The target was a PH domain-containing protein from the Bacteroidota/Chlorobiota group, possibly a single domain of it. Its binding site was largely acidic and spanned a helical face, a neighbouring strand and the loop between them. The binder was an antibody Fv.

Target sequence: MADESEQEYQAWQEDIQYLVDVLKESFESTDASYYQDDLNNILYVELEGLDDYSDEEITEIAKPILEELDLDFEDIFLLPKNV

Starting Fv: VH: EVQLVESGGGLVQPGGSLRLSCAASGFPLEVVWMNWVRQAPGKGLEWVGEIRNSRRSTTTHYAESVKGRFTISRDDSKNSLYLQMNSLKTEDTAVYYCARLYDYTIFIFRGPNSKDPWGQGTTVTVSS VL: DIVMTQTPLSLSVTPGQPASISCKSSQSLVDSLGDTLLNWVLQKPGQSPQRLIYELSKRFSGVPDRFSGSGSGTDFTLKISRVEAEDVGVYYCMQNLELITFGQGTKLEIK

Here is the predicted structure of the unmutated complex.
């Protein structure tokens, strides 16, 4: 029971980490991290260097990636990783 | 839980002013493009205006019917959206809703099984 | 401004029968990524509006699969494969490509 739930949680975390890694690579970011709001099913992805892109470039790069990977969140936020 | 709650409606005379509030919970309002939509009694939905955040600026857009009279603002510390309505007319009588009507912006992308949050609305009546 | 025109404005349907609502835009709703930014909104009696469909054909969570959206860059259709009593209300098409514009609404009633 607990072991099955833990395996599902670890697989879910691996899927999230894969998404973060693809985003990091696609934005040529030097540092990426994420955190979740489990109550609201929201993922926050922080990417160093995101400010180097125009608003249009961010959506053109990110939207296809997020749609292909299709993780089950209410919202996914892309935030610059600064101080 | 993601929620939007409008308040501040009431009865006001033509030429008067009123400020509506929209309290958001479950997401940071600061990074979401927010909209006001209204519905006059027995009528369809009418877009009123929006507030968009970019990384370094805030922009607003308004329907022609309210431009110059209505102002949208936000208070990030209260996670709240506002609609300041001045020079009110009888045709401004409506139920006012706040809503998230964009599925992606520079900061946010809607997930595949997301819900569409709307508030329950607040009623503004403009009459003598 | 993008004008959205719905037909019909009123529709009366026998339960279990299909329904179809048309919407036309004055301009293409296709964005730079090739996505069509057309939405369908339902307002049930006494309730707030809720979007059923976004980006032409994508359903929001909890929306039954008997609702489907389709179309081209300017001509759009909402179909309900089998109308149920709970589907009554006013349906609006809405574009979110260039600001926000709603159609006039289509009132769906059970016959």
């Amino acid at each position: 029971m607990a072991d099955e739930s833990e395996q599902e949680y670890q697989a879910w975390q691996e899927d999230i980490q894969y998404l973060v890694d693809v985003l990091k690579e696609s934005f040529e970011s030097t540092d990426a991290s994420y955190y979740q709001d489990d109550l609201n099913n929201i993922l926050y992805v922080e990417l160093e260097g995101l400010d180097d892109y125009s608003d249009e470039e961010i959506t053109e790069i990110a939207k296809p990636i997020l749609e292909e990977l299709d993780l089950d969140f209410e919202d996914i936020f892309l935030l610059p990783k600064n101080v | 839980e993601v929620q939007l709650v409008e308040s501040g409606g009431g009865l006001v005379q033509p030429g008067g002013s009123l400020r509506l509030s929209c309290a958001a919970s479950g997401f940071p309002l600061e990074v979401v493009w927010m909209n006001w939509v209204r519905q006059a009694p027995g009528k369809g939905l009418e877009w009123v205006g929006e507030i968009r955040n970019s990384r370094r600026s805030t922009t607003t857009h308004y329907a022609e019917s309210v431009k110059g009279r209505f102002t949208i603002s936000r208070d990030d510390s209260k996670n709240s959206l506002y609609l300041q309505m001045n020079s009110l007319k009888t045709e401004d009588t409506a139920v006012y809703y706040c809503a998230r009507l964009y599925d992606y912006t520079i900061f946010i992308f809607r997930g595949p099984n997301s819900k569409d949050p709307w508030g329950q609305g607040t009623t503004v009546t403009v009459s003598s | 401004d993008i004008v959205m025109t719905q037909t019909p404005l009123s529709l009366s349907v026998t339960p279990g029968q299909p329904a179809s609502i048309s919407c036309k835009s004055s301009q293409s709703l296709v964005d730079s990524l090739g996505d069509t930014l057309l939405n369908w909104v339902l307002q049930k009696p006494g309730q707030s509006p809720q979007r059923l469909i976004y980006e032409l054909s994508k359903r929001f969570s909890g929306v039954p699969d008997r609702f489907s959206g389709s179309g081209s860059g300017t001509d759009f259709t909402l179909k309900i494969s089998r109308v149920e009593a709970e589907d009554v209300g006013v349906y609006y098409c809405m574009q979110n490509l260039e600001l926000i514009t709603f159609g006039q609404g289509t009132k769906l009633e059970i016959k």

All structures and substitution effects came from computation, and none were measured experimentally. Residues are numbered sequentially along each chain, with binder positions labelled VH or VL. Each step was made on the parent, the best design at that point, and compared with it.

In the starting model, CDR-H3 ran along the target strand, forming backbone hydrogen bonds with target E74, I76 and L78. VL met the helix around target K63.

## Step 1: VH I108→Y

VH I108→Y, in CDR-H3, was predicted to be strongly beneficial. Isoleucine had rested against target D75 and F77 on the strand. Tyrosine kept both contacts and added a hydrogen bond to D75, so its ring and hydroxyl probably suited this pairing of an aromatic residue and an acid. Nearby, VH F107 reached target L79, and the loop exchanged a hydrogen bond to target E74 for one to F73. This variant became the parent.

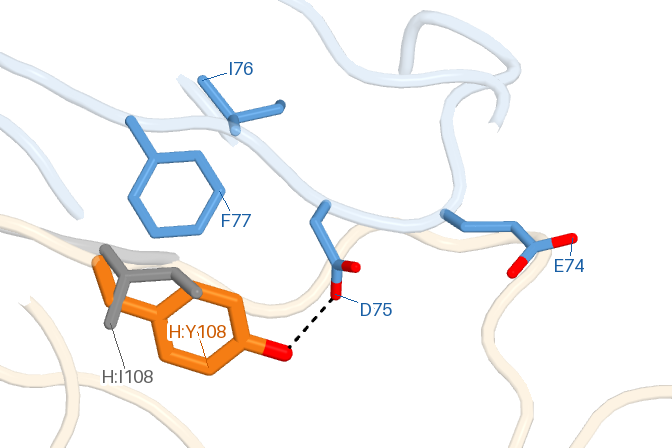
VH I108→Y, with the old side chain in gray, the new one in orange and target E74, D75, I76 and F77 in blue. Here and below, any dashes link polar atoms that lie close in one sampled model; the text follows the consensus of the predictions, so the two can differ.

## Step 2: VH F107→I

VH F107→I ranked far worse and was dropped. The backbone hydrogen bond to target L78 survived, but where phenylalanine had lain against target L79 and P80, isoleucine leaned on L78. VH P28 also lost contact with target F77. These losses may have mattered in this parent without implying a general need for the ring.

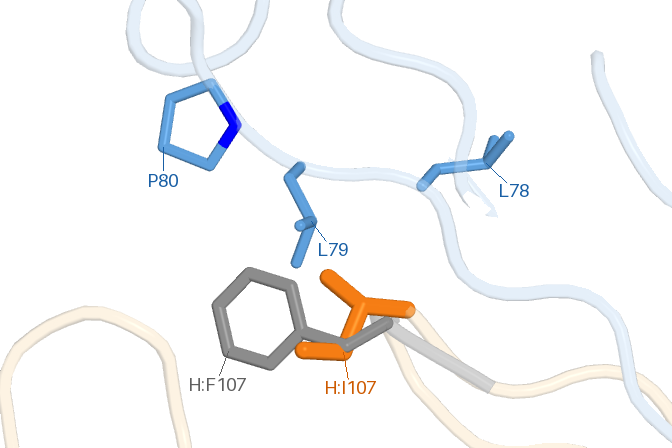
VH F107→I beside target L78, L79 and P80.

## Step 3: VH Y104→E

VH Y104→E, also in CDR-H3, was expected to reduce affinity sharply. Tyrosine had covered T59 and K63 on the target helix. Glutamate formed a salt bridge with K63 but lost T59. The charge pair apparently could not replace the ring, and the parent was retained.

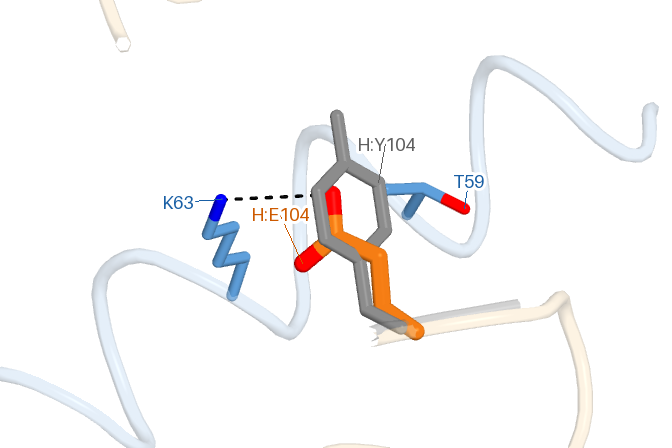
VH Y104→E with target T59 and K63.

## Step 4: VH Y108→G

The parent ranked better than its VH Y108→G variant and was kept. Glycine only grazed target I76 and F77, giving up the hydrogen bond to D75 and the packing against D75 and F77. The neighbouring contacts gained in step 1 also disappeared, suggesting that tyrosine helped position the loop.

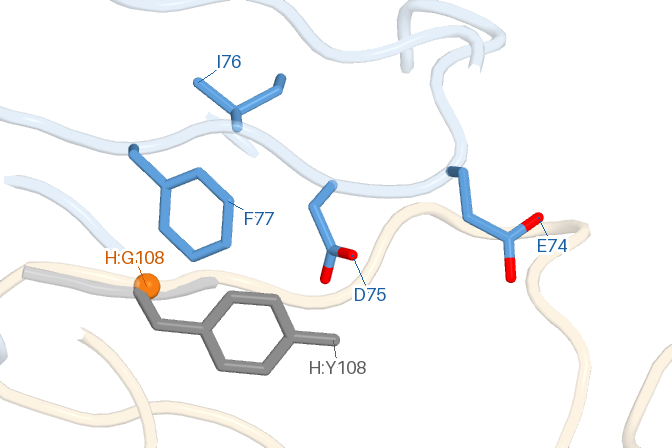
VH Y108→G near target E74, D75, I76 and F77.

## Step 5: VH Y104→F

VH Y104→F was predicted to be deleterious and was set aside. Without the hydroxyl, the ring still met target K63 but no longer T59, and contacts shifted in CDR-H1 and CDR-H2. The penalty was smaller than with glutamate, consistent with contributions from both the ring and its hydroxyl.

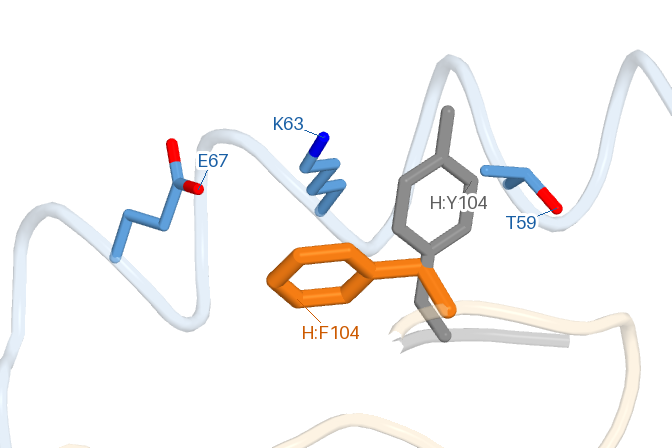
VH Y104→F alongside target T59, K63 and E67.

## Step 6: VH Y108→P

With VH Y108→P, the design ranked far worse. Proline still touched target D75 and F77 but lacked tyrosine's hydrogen bond, and the adjacent VH F107 lost its backbone bond to target L78. VH P112 also left target D70 and L71. Proline's constrained backbone probably disturbed the pairing with the strand, and tyrosine stayed.

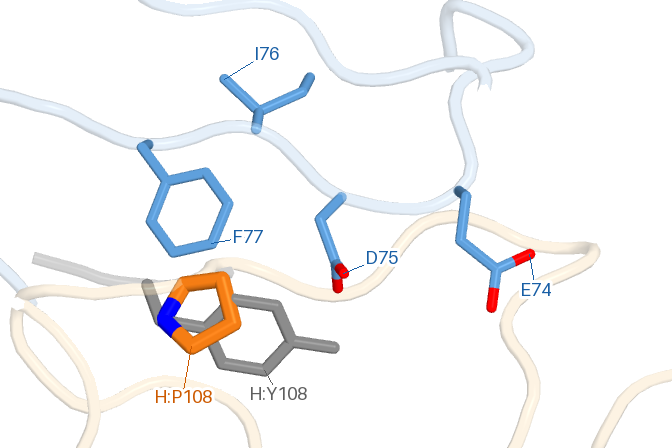
VH Y108→P with target residues E74 through F77.

## Step 7: VH T105→Y

A large reduction in affinity was expected from VH T105→Y, which was not kept. Both side chains merely brushed target T59, so local contacts did not explain the result. Farther away, VH R55 lost its salt bridge to target D55 and its hydrogen bonds to the backbone of L50 and Y53, although VH R56 gained a salt bridge to target D51. The bulkier residue may have acted indirectly through CDR-H2.

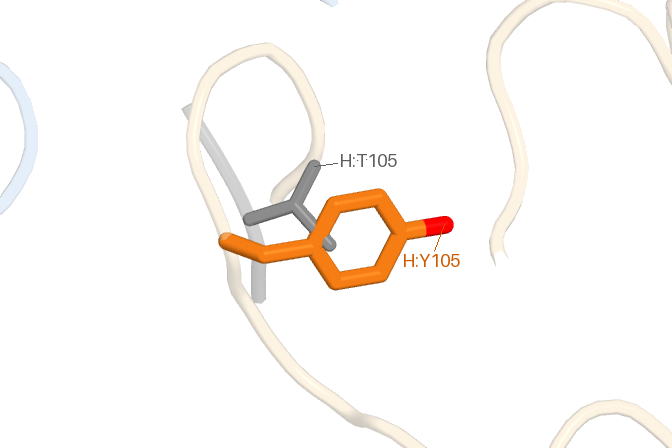
VH T105→Y, with no target residue near enough to be drawn.

## Step 8: VH F109→L

VH F109→L was predicted to be strongly deleterious. Phenylalanine had sat between helix and strand, contacting target T59, A62, K63, L66 and L78. Leucine held the backbone hydrogen bond to target I76, but its side chain reached only K63 and L66. Hydrophobicity alone seemed insufficient here, and the parent stood.

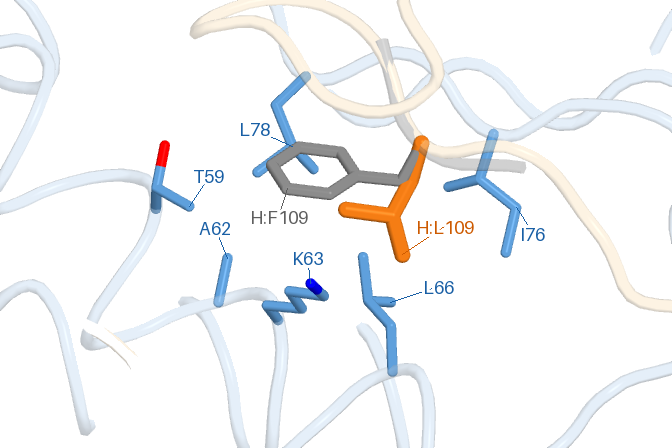
VH F109→L among target T59, A62, K63, L66, I76 and L78.

## Step 9: VH F109→M

VH F109→M ranked far worse and was discarded. Methionine preserved the backbone bond to target I76 but, of the ring's packing partners, kept only target L66. A flexible chain was presumably a poor replacement for a broad, rigid ring touching helix and strand together.

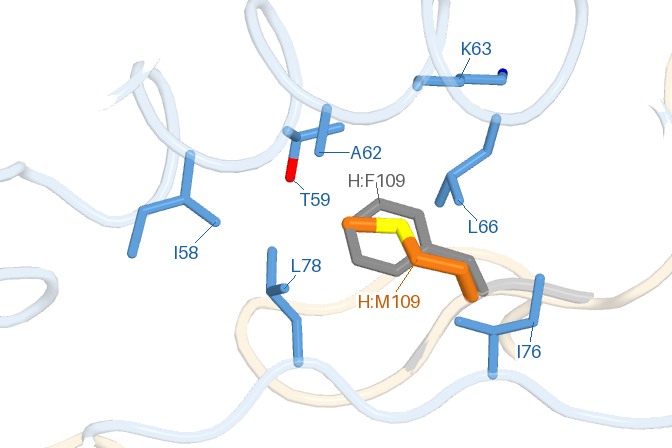
VH F109→M amid target I58, T59, A62, K63, L66, I76 and L78.

## Step 10: VH Y104→L

VH Y104→L was expected to reduce affinity greatly, leaving the parent in place. Leucine touched target T59 and K63 just as tyrosine had, so lost partners did not account for the drop. VL K58 now lay close to target K63, and repulsion between the lysines may have added to the cost of removing the aromatic surface.

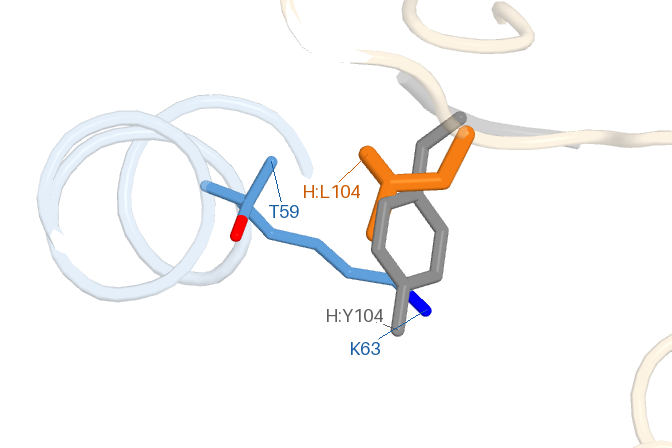
VH Y104→L next to target T59 and K63.

## Step 11: VH V31→L

VH V31→L, in CDR-H1, ranked better and became the parent, with VH Y108 retained. Valine had contacted only target F77, whereas leucine reached both F77 and L79. Alternate residues of a strand point the same way, and the longer side chain probably covered more of the hydrophobic patch these two formed.

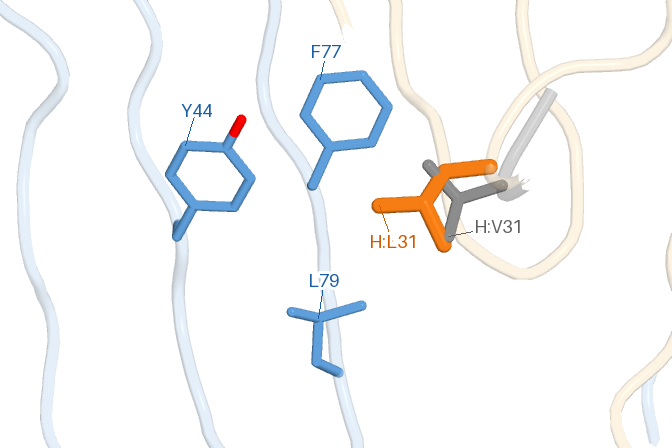
VH V31→L with target Y44, F77 and L79.

## Step 12: VH F109→S

VH F109→S was predicted to be deleterious and was not carried forward. Serine lost all of the ring's packing, leaving only the backbone bond to target I76. The contacts did not explain why the penalty was milder than for leucine or methionine, though those were compared with an earlier parent.

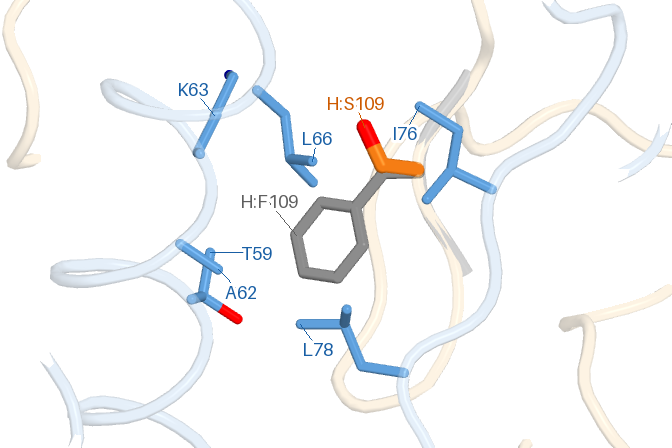
VH F109→S shown with target T59, A62, K63, L66, I76 and L78.

## Step 13: VH F107→I

Repeated on the parent carrying VH L31, VH F107→I was predicted to be neutral and was not adopted. Isoleucine again kept the backbone bond to target L78 and moved its packing from L79 to L78. Unlike in step 2, VH L31 was available to cover target L79, which may have made the phenylalanine more dispensable.

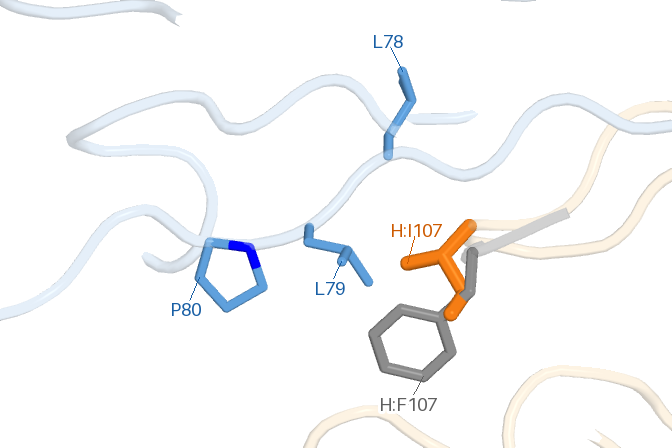
VH F107→I near target L78, L79 and P80.

## Step 14: VH Y104→L

VH Y104→L ranked worse on this parent too, though less severely than in step 10. Contacts with target T59 and K63 persisted, and VL K58 again approached target K63. The repeat supported a preference for tyrosine, which was retained.

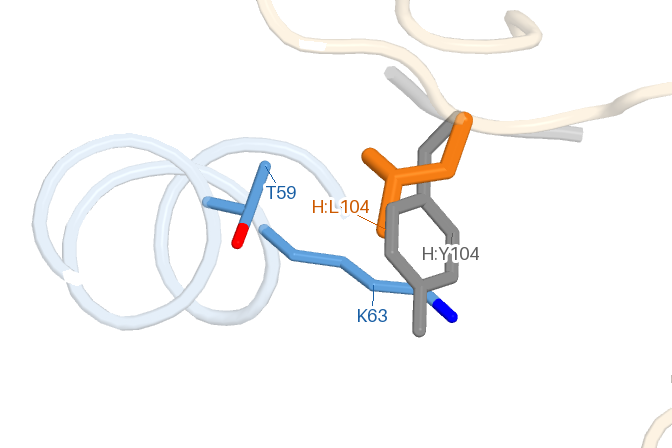
VH Y104→L beside target T59 and K63.

## Step 15: VH I106→P

VH I106→P was expected to enhance affinity and was kept. Isoleucine had touched target D55, while proline lay against both D55 and T59 on the helix. VH R55 gained contact with target L50, and VH K115 formed a salt bridge with target E74. Lying just before the strand-pairing segment of CDR-H3, proline may have steadied a suitable loop shape.

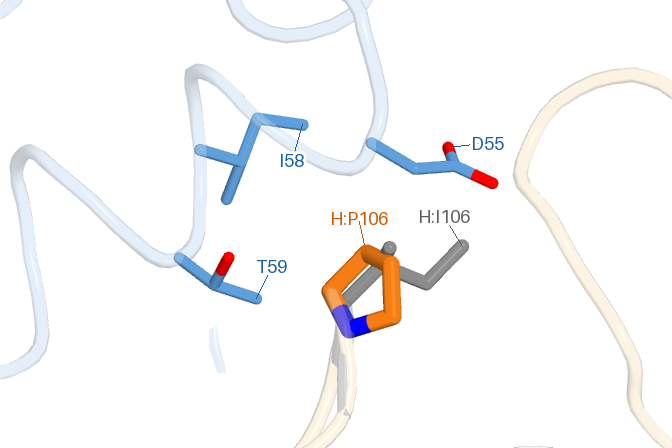
VH I106→P with target D55, I58 and T59.

## The resulting design

The best design overall was VH V31→L/I106→P/I108→Y. It ranked far better than the start, and its interface was predicted with confidence.

Final Fv: VH: EVQLVESGGGLVQPGGSLRLSCAASGFPLELVWMNWVRQAPGKGLEWVGEIRNSRRSTTTHYAESVKGRFTISRDDSKNSLYLQMNSLKTEDTAVYYCARLYDYTPFYFRGPNSKDPWGQGTTVTVSS VL: DIVMTQTPLSLSVTPGQPASISCKSSQSLVDSLGDTLLNWVLQKPGQSPQRLIYELSKRFSGVPDRFSGSGSGTDFTLKISRVEAEDVGVYYCMQNLELITFGQGTKLEIK

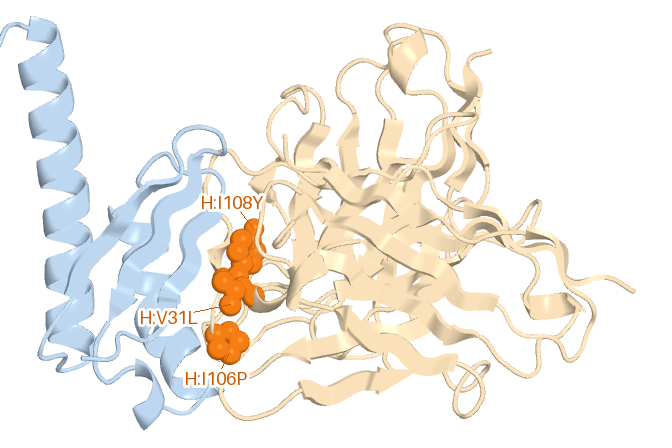
The whole complex, with the target in pale blue, the binder in pale orange and the side chains of VH V31→L/I106→P/I108→Y as orange spheres.

## What the predictions favored

The predictions favored a CDR-H3 paired with the target backbone, with VH F107, F109 and G111 bonded to target L78, I76 and E74. Three aromatic side chains outranked every alternative tried: VH Y104 on the helix, VH Y108 across target D75 and F77, and VH F109 between helix and strand. Leucine at VH 31 extended coverage of the strand's hydrophobic patch, and proline suited VH 106.

Modelled salt bridges surrounded this core. VH R55, R100 and K115 met target D51, D75 and E74, while VL D35 and E55 met target K63, and VL K58 met target E67. None of these binder positions was substituted, so their individual contributions remained unknown.

The predictions disfavored the non-aromatic replacements tried at VH 104, 108 and 109, including proline within the paired segment and a glutamate that traded packing for a salt bridge. They also disfavored removing the hydroxyl at VH 104 or placing a bulky tyrosine at VH 105. Phenylalanine was the safer choice at VH 107, where isoleucine was tolerated only in the parent carrying VH L31.